# Nanobody designs against a PadR domain

The target is Transcription regulator PadR N-terminal domain-containing protein.

Target sequence: MGNSKLYRGSLHTIILKLLEEHGKMYGYEITQKVKEITKGELNITEGALYPALHKLEAEELLDVEIAKVENRLRKYYKLTEKGSIETESKLKELEEYIRNMHTLVNAKWSI

Starting nanobody, numbered sequentially along the chain: EVQLVESGGGLVQAGGSLRLSCVASGINIKDGFMAWYRQPPGNERDWVATIFGGTTLYADSVKGRFTVSRDNAKNTLYLQMNSLEPEDTATYYCWDEYREIWGQGTLVTVSS

The predicted pose of the binder on its target:
Amino acid sequence: MGNSKLYRGSLHTIILKLLEEHGKMYGYEITQKVKEITKGELNITEGALYPALHKLEAEELLDVEIAKVENRLRKYYKLTEKGSIETESKLKELEEYIRNMHTLVNAKWSI
Amino acid sequence: EVQLVESGGGLVQAGGSLRLSCVASGINIKDGFMAWYRQPPGNERDWVATIFGGTTLYADSVKGRFTVSRDNAKNTLYLQMNSLEPEDTATYYCWDEYREIWGQGTLVTVSS
């Protein structure tokens, strides 16, 4: 489901994870990969994506590279060294969150 | 609806000048990644100039003659073309990288 509330606050981590896995990507490529991985259930809009990319770049977690591909200039994003460290940290936090939610949903608490 | 609409093309003598405009609607071009491309008759579409943030980039063939700029209040991208040559004859297109959309194009013809 494309429920933005469930994905709120995770957009930065999603971007960082994709860049860790795939190396450099341009913005449209990021939206398409997310749609592909989630089988169309998560659709990141340009209005959400580019402010997030700008913030991550301003925090020095991303670098930008301009490259010519298929007769076009593209603005690529990639992790800095700081960005790679932050990605590892955020993924640990997300994994712990998921594990805790799984426990809570499946727990048989005091009856 | 998202649209880019170019204007300002026409017939001009070699050595002349033209200013092209690209009016955006449905999007805000502030801090965008915007570009001009051109397609000479019978040829592929070629990159001309790019603007993003405070950075401008130009193809070697137009450096020193063309200037890309934008007016955020009018949501308009410009291409000032000076010292025009017959080789500059082409349909000029506005491009928004972030949304991957093209304008309809405006024809520039430079006669000798």

All structures and outcomes here are computed predictions, untested by experiment.

## Tyr98Gln and Arg99Gly

The starting binder has no reliable pose, so the contacts of its CDR3 residues Tyr98 and Arg99 are unknown. Which way does predicted binding move with Tyr98Gln and Arg99Gly?

It deteriorates. Losing an aromatic ring and a positive charge leaves the pose uncertain, and neither mutation can be singled out.

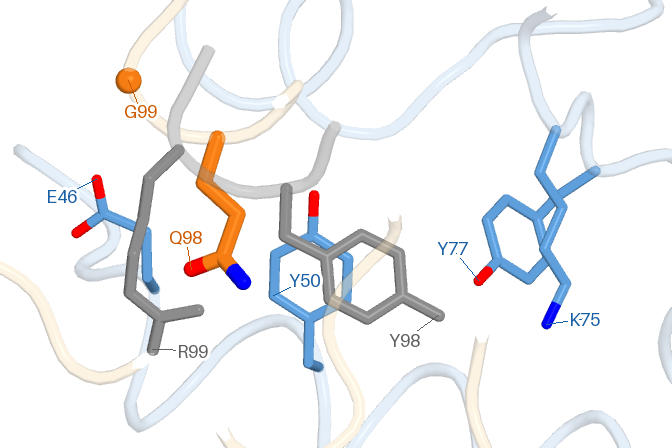
Tyr98Gln and Arg99Gly with target Glu46, Tyr50, Lys75 and Tyr77; old side chains are gray, new ones orange and target residues blue. Here and below, any dashes link polar atoms that lie close in one sampled model; a bond that most other predictions lack is treated as absent in the text.

## Phe33Pro and Tyr98Leu

Binder Phe33 in CDR1 also lacks known partners. Do Phe33Pro and Tyr98Leu improve or worsen modelled binding?

They worsen it. Two aromatic rings go, and proline may strain the backbone, but no dependable pose emerges to test either explanation.

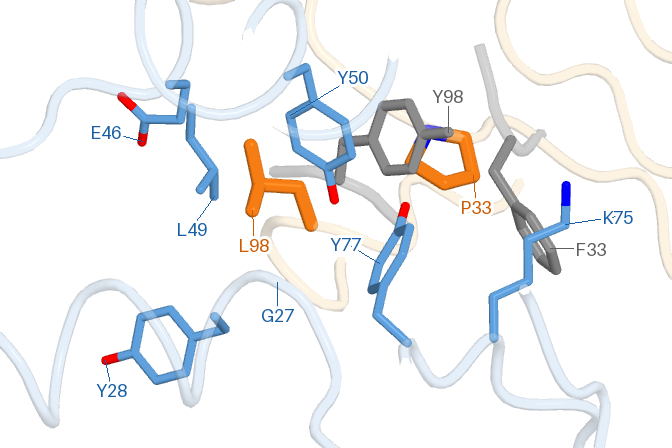
Tyr98Leu and Phe33Pro with target Tyr28, Glu46, Tyr50 and Lys75.

## Trp95Asp and Glu97Tyr

The binder's Trp95 and Glu97 lie in CDR3, with no established contacts. Does the Trp95Asp and Glu97Tyr variant retain less predicted affinity than the running best?

Yes, it retains less. An aromatic residue and an acid effectively trade places, and the binder's placement remains too doubtful to explain the loss.

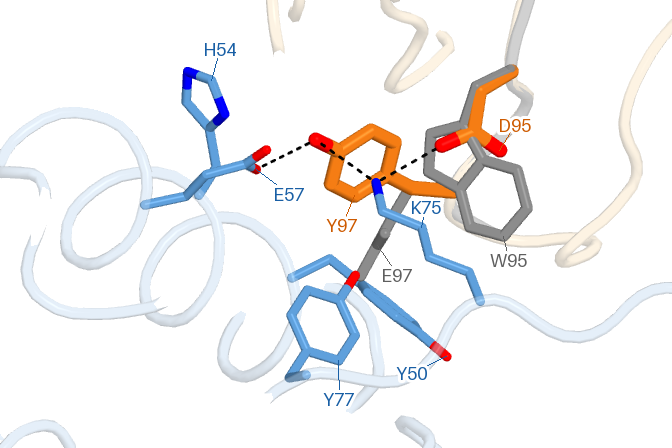
Glu97Tyr and Trp95Asp with target Tyr50, His54, Glu57 and Lys75, the old binder overlaid on the new pose.

## Arg99Tyr

Arg99Tyr replaces a CDR3 charge, whose partners are unknown, with a ring. In which direction does computed binding shift?

Downward. The pose is still unresolved, so contacts offer no reason.

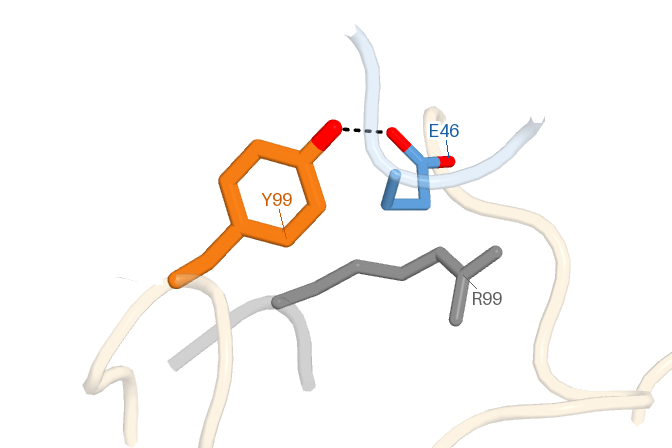
Arg99Tyr with target Glu46.

## Leu57Glu

Binder Leu57 in CDR2 has no assigned contacts. Is Leu57Glu expected to help or harm binding?

It is expected to harm it. A charge may suit this spot less than a hydrophobic side chain, though no trustworthy pose supports that guess.

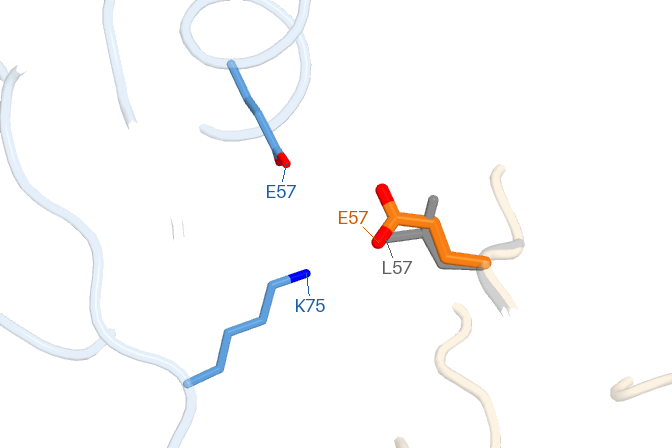
Leu57Glu with target Glu57 and Lys75, the old binder overlaid on the new pose.

## Gly53Thr

The binder's Gly53, also in CDR2, has no known partner either. Does Gly53Thr leave less predicted affinity than the running best?

No, it holds more, and this design becomes the running best. The binder now has a credible pose, yet Thr53 makes no lasting target contact. Threonine may help indirectly by limiting the loop's flexibility.

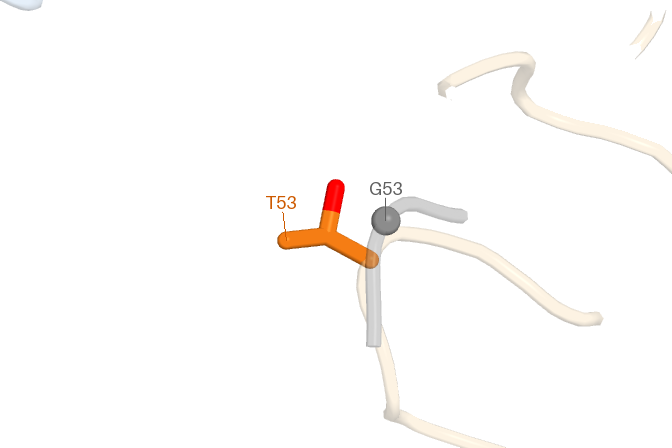
Gly53Thr, with no target residue close enough to draw.

## Leu57Val

In the running best, Leu57 just grazes the target's strand residues Ile66 and Leu73. What does Leu57Val do to modelled binding?

Binding deteriorates sharply, and the pose becomes uncertain. Shorter valine may fail to reach this hydrophobic patch, although such light contacts hardly explain so large a loss.

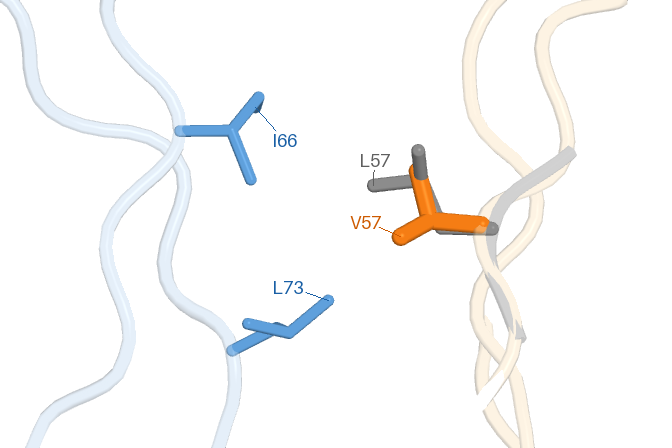
Leu57Val with target Ile66 and Leu73, the variant overlaid on the earlier design's pose.

## Arg99Tyr and Glu100Gln

Binder Arg99 rests against target Glu46, while Glu100, also in CDR3, lies against target Tyr28 and forms a salt bridge with Arg74. Do Arg99Tyr and Glu100Gln strengthen or weaken predicted binding?

They weaken it greatly, leaving no reliable pose. Each removes a charge that complements the target, a plausible cause, but their shares cannot be separated.

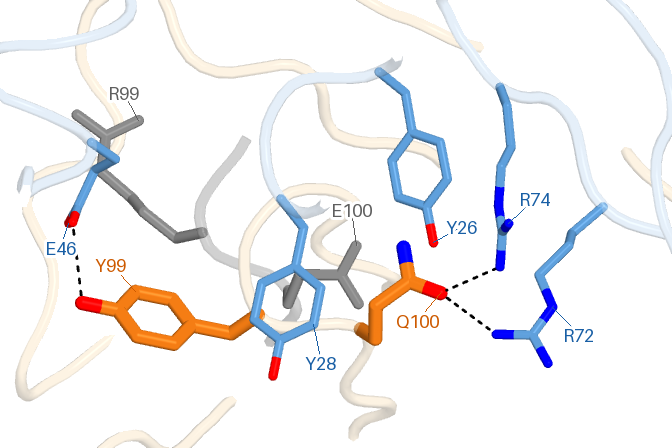
Glu100Gln and Arg99Tyr with target Tyr28, Glu46, Arg72 and Arg74.

## Tyr98Phe

Binder Tyr98 packs against the target's helical Tyr50, hydrogen-bonds to it through the backbone, and also hydrogen-bonds to His54. Does Tyr98Phe retain less computed affinity than the running best?

Yes, it retains less, and the pose loses definition. Phenylalanine lacks only the hydroxyl, which suggests that this polar group helps seat the ring.

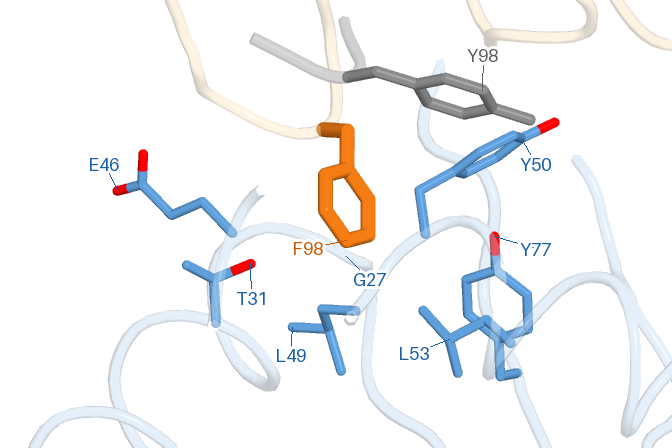
Tyr98Phe with target Thr31, Glu46, Leu49 and Tyr50.

## Phe52Asp and Glu100Asp

In CDR2, binder Phe52 leans on target Ile66, while Glu100 touches target Tyr28 and pairs with Arg74. Which way does predicted binding go with Phe52Asp and Glu100Asp?

It improves, and both mutations enter the running best. Asp52 forms a salt bridge with target Lys75, and Asp100 bridges to both Arg72 and Arg74. Short acids seem well matched to this basic stretch of strand, though neither is tried alone.

Elsewhere, binder Trp95 gains packing against target Leu73 and Arg74, and Asp31 against His54. Binder Tyr98 loses its bond to His54, and Arg99 its packing against Glu46.

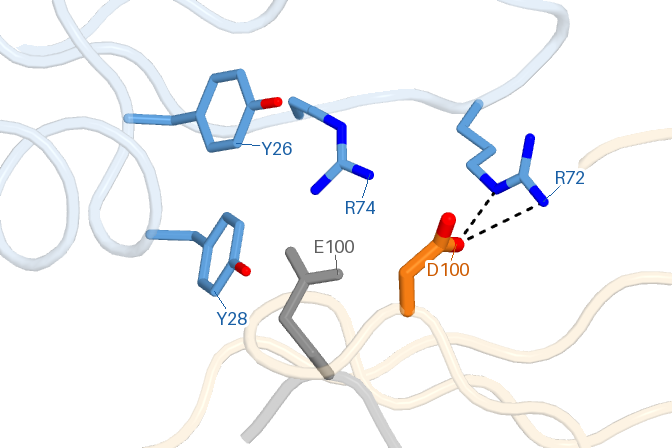
Glu100Asp with target Tyr26, Tyr28, Arg72 and Arg74.

## Arg99Thr

Binder Arg99 now forms a salt bridge with target Glu46. Does Arg99Thr improve or worsen modelled binding?

Neither; it looks neutral, and the running best stands. Thr99 has no persistent contact, and a few neighboring contacts lapse. Binder Tyr98, however, gains hydrogen bonds to the backbone of target Ile44 and Glu46, which may compensate.

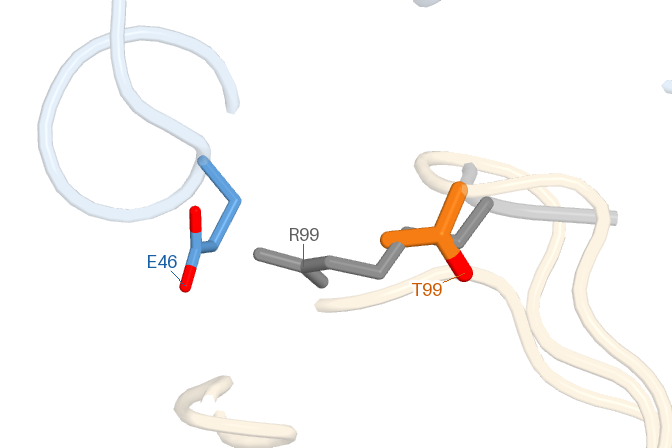
Arg99Thr with target Glu46.

## Tyr98Trp

Binder Tyr98 nestles among target Gly27, Tyr28, Thr31, Glu46, Leu49 and Tyr50, hydrogen-bonding to Thr31. Is Tyr98Trp expected to keep less affinity than the running best?

Yes, it keeps less. Tryptophan reaches target Ile44 and Thr45 and hydrogen-bonds to Glu46, but gives up Gly27, Tyr28 and the bond to Thr31. Binder Glu97 also loses its backbone bond to target Arg74, so the larger ring probably displaces the loop.

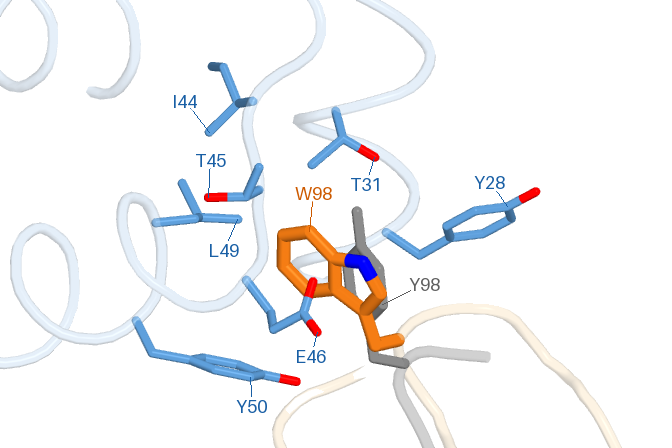
Tyr98Trp with target Tyr28, Thr31, Ile44, Glu46 and Tyr50.

## Asn28Thr and Asp100Glu

Binder Asn28 in CDR1 only brushes target Glu46, whereas Asp100 pairs with Arg72 and Arg74. How does computed binding change with Asn28Thr and Asp100Glu?

It deteriorates. Thr28 finds no steady partner, and Glu100 keeps the Arg74 bridge but trades Arg72 for packing against target Tyr28. Binder Trp95 and Glu97 lose strand contacts too. The longer acid may fit less well, although Asn28Thr could contribute.

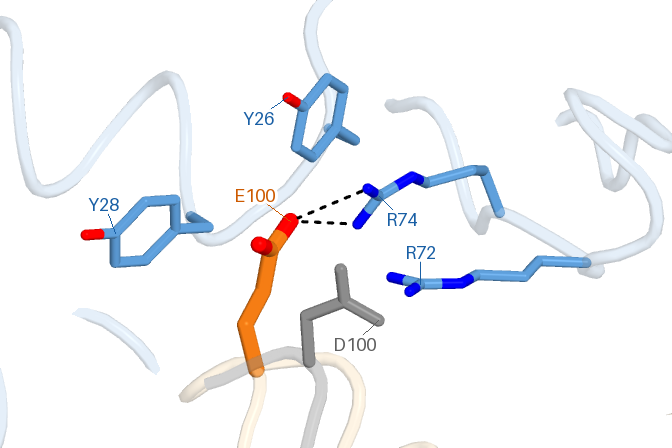
Asp100Glu with target Tyr26, Tyr28, Arg72 and Arg74.

## Phe33Trp

Binder Phe33 lies across target Ile66, Leu73, Arg74 and Lys75. Does Phe33Trp make predicted binding better or worse?

It makes little difference and is not kept. Trp33 still packs against Ile66 and Lys75 and adds a hydrogen bond to the Leu73 backbone. That may offset its reduced packing and the lost contact between binder Asp31 and target His54.

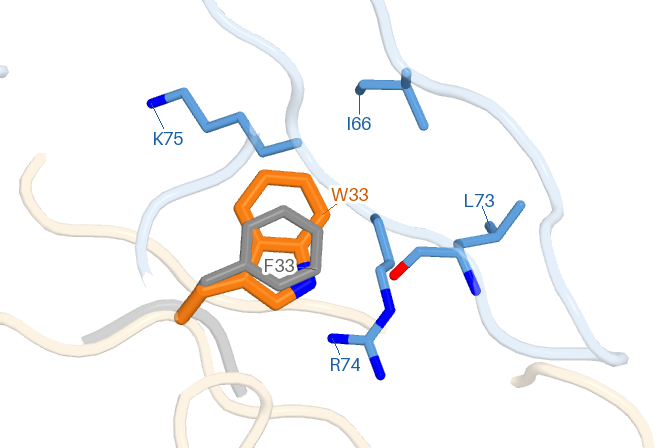
Phe33Trp with target Ile66, Leu73, Arg74 and Lys75.

## Gly54Thr

Binder Gly54 in CDR2 makes no consistent target contact. Does Gly54Thr retain less modelled affinity than the running best?

No, it holds far more and becomes the running best. Thr54 packs against the target's helical His54 and Glu57 and hydrogen-bonds to Glu57 and Lys75. Binder Thr53 now reaches His54 and Thr55 bonds to Lys75, while Trp95 and Tyr98 each shed a packing contact. A small side chain with a hydroxyl appears to anchor CDR2 between helix and strand, as glycine could not.

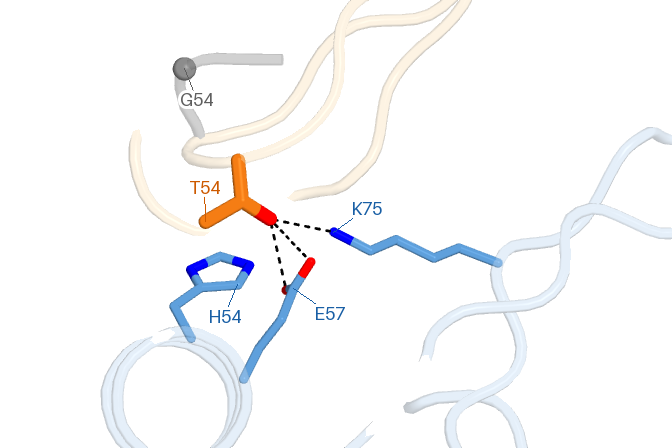
Gly54Thr with target His54, Glu57 and Lys75, the old binder overlaid on the new pose.

## Phe33Leu and Leu57Ile

Binder Phe33 covers target Ile66, Arg74 and Lys75, and Leu57 sits against Ile66. Where do Phe33Leu and Leu57Ile take predicted binding?

It stays about level, so neither is carried forward. Leu33 touches only Lys75, but Ile57 preserves the Ile66 contact and binder Thr55 gains packing against Lys75. These hydrophobic swaps seem tolerable together.

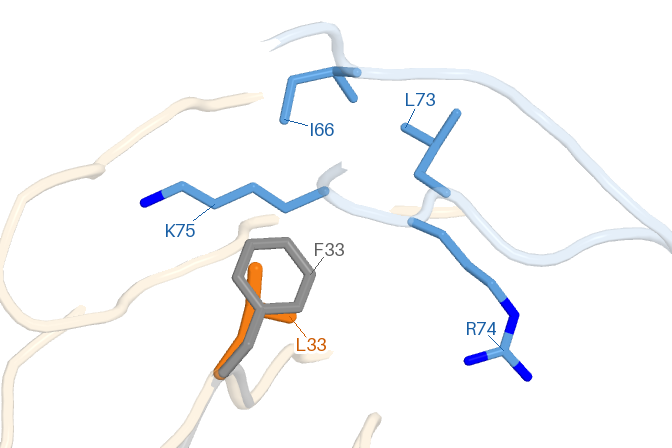
Phe33Leu with target Ile66, Leu73, Arg74 and Lys75.

## What the target wants

The best design carries Phe52Asp, Gly53Thr, Gly54Thr and Glu100Asp. It has a confidently modelled interface and is predicted to bind far better than the start.

Final sequence: EVQLVESGGGLVQAGGSLRLSCVASGINIKDGFMAWYRQPPGNERDWVATIDTTTTLYADSVKGRFTVSRDNAKNTLYLQMNSLEPEDTATYYCWDEYRDIWGQGTLVTVSS

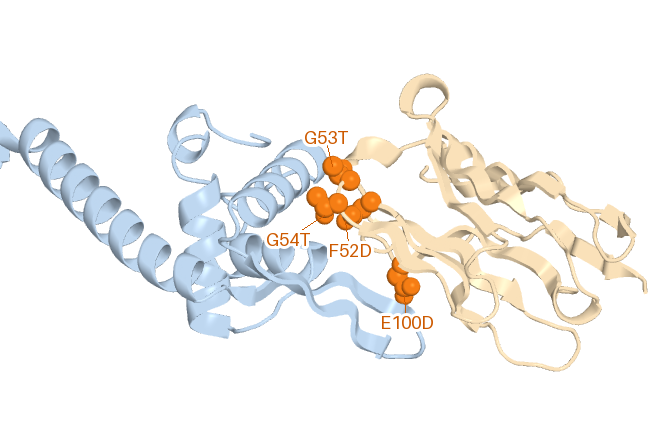
The whole final complex, with the target pale blue, the binder pale orange and side chains that differ from the start as orange spheres.

The predictions favor short acids at binder positions 52 and 100, facing target Lys75, Arg72 and Arg74, although they were introduced together. They favor threonine over glycine at 53 and especially 54, where it meets target His54, Glu57 and Lys75. At 98, tyrosine suits the target's helical surface around Thr31 and Tyr50 better than phenylalanine or tryptophan.

Binder positions 33 and 57 appear to need sizeable hydrophobic side chains near target Ile66, with some latitude. Binder Trp95 and Glu97, supported by framework Tyr37, Arg45, Trp47 and Trp102, line the target from Asn71 to Lys75. The salt bridge from binder Arg99 looks dispensable.

The predictions discourage valine or glutamate at 57, tyrosine at 99 and any replacement tried at 98. They also argue against neutralizing or lengthening the acid at 100, though that evidence comes only from paired mutations.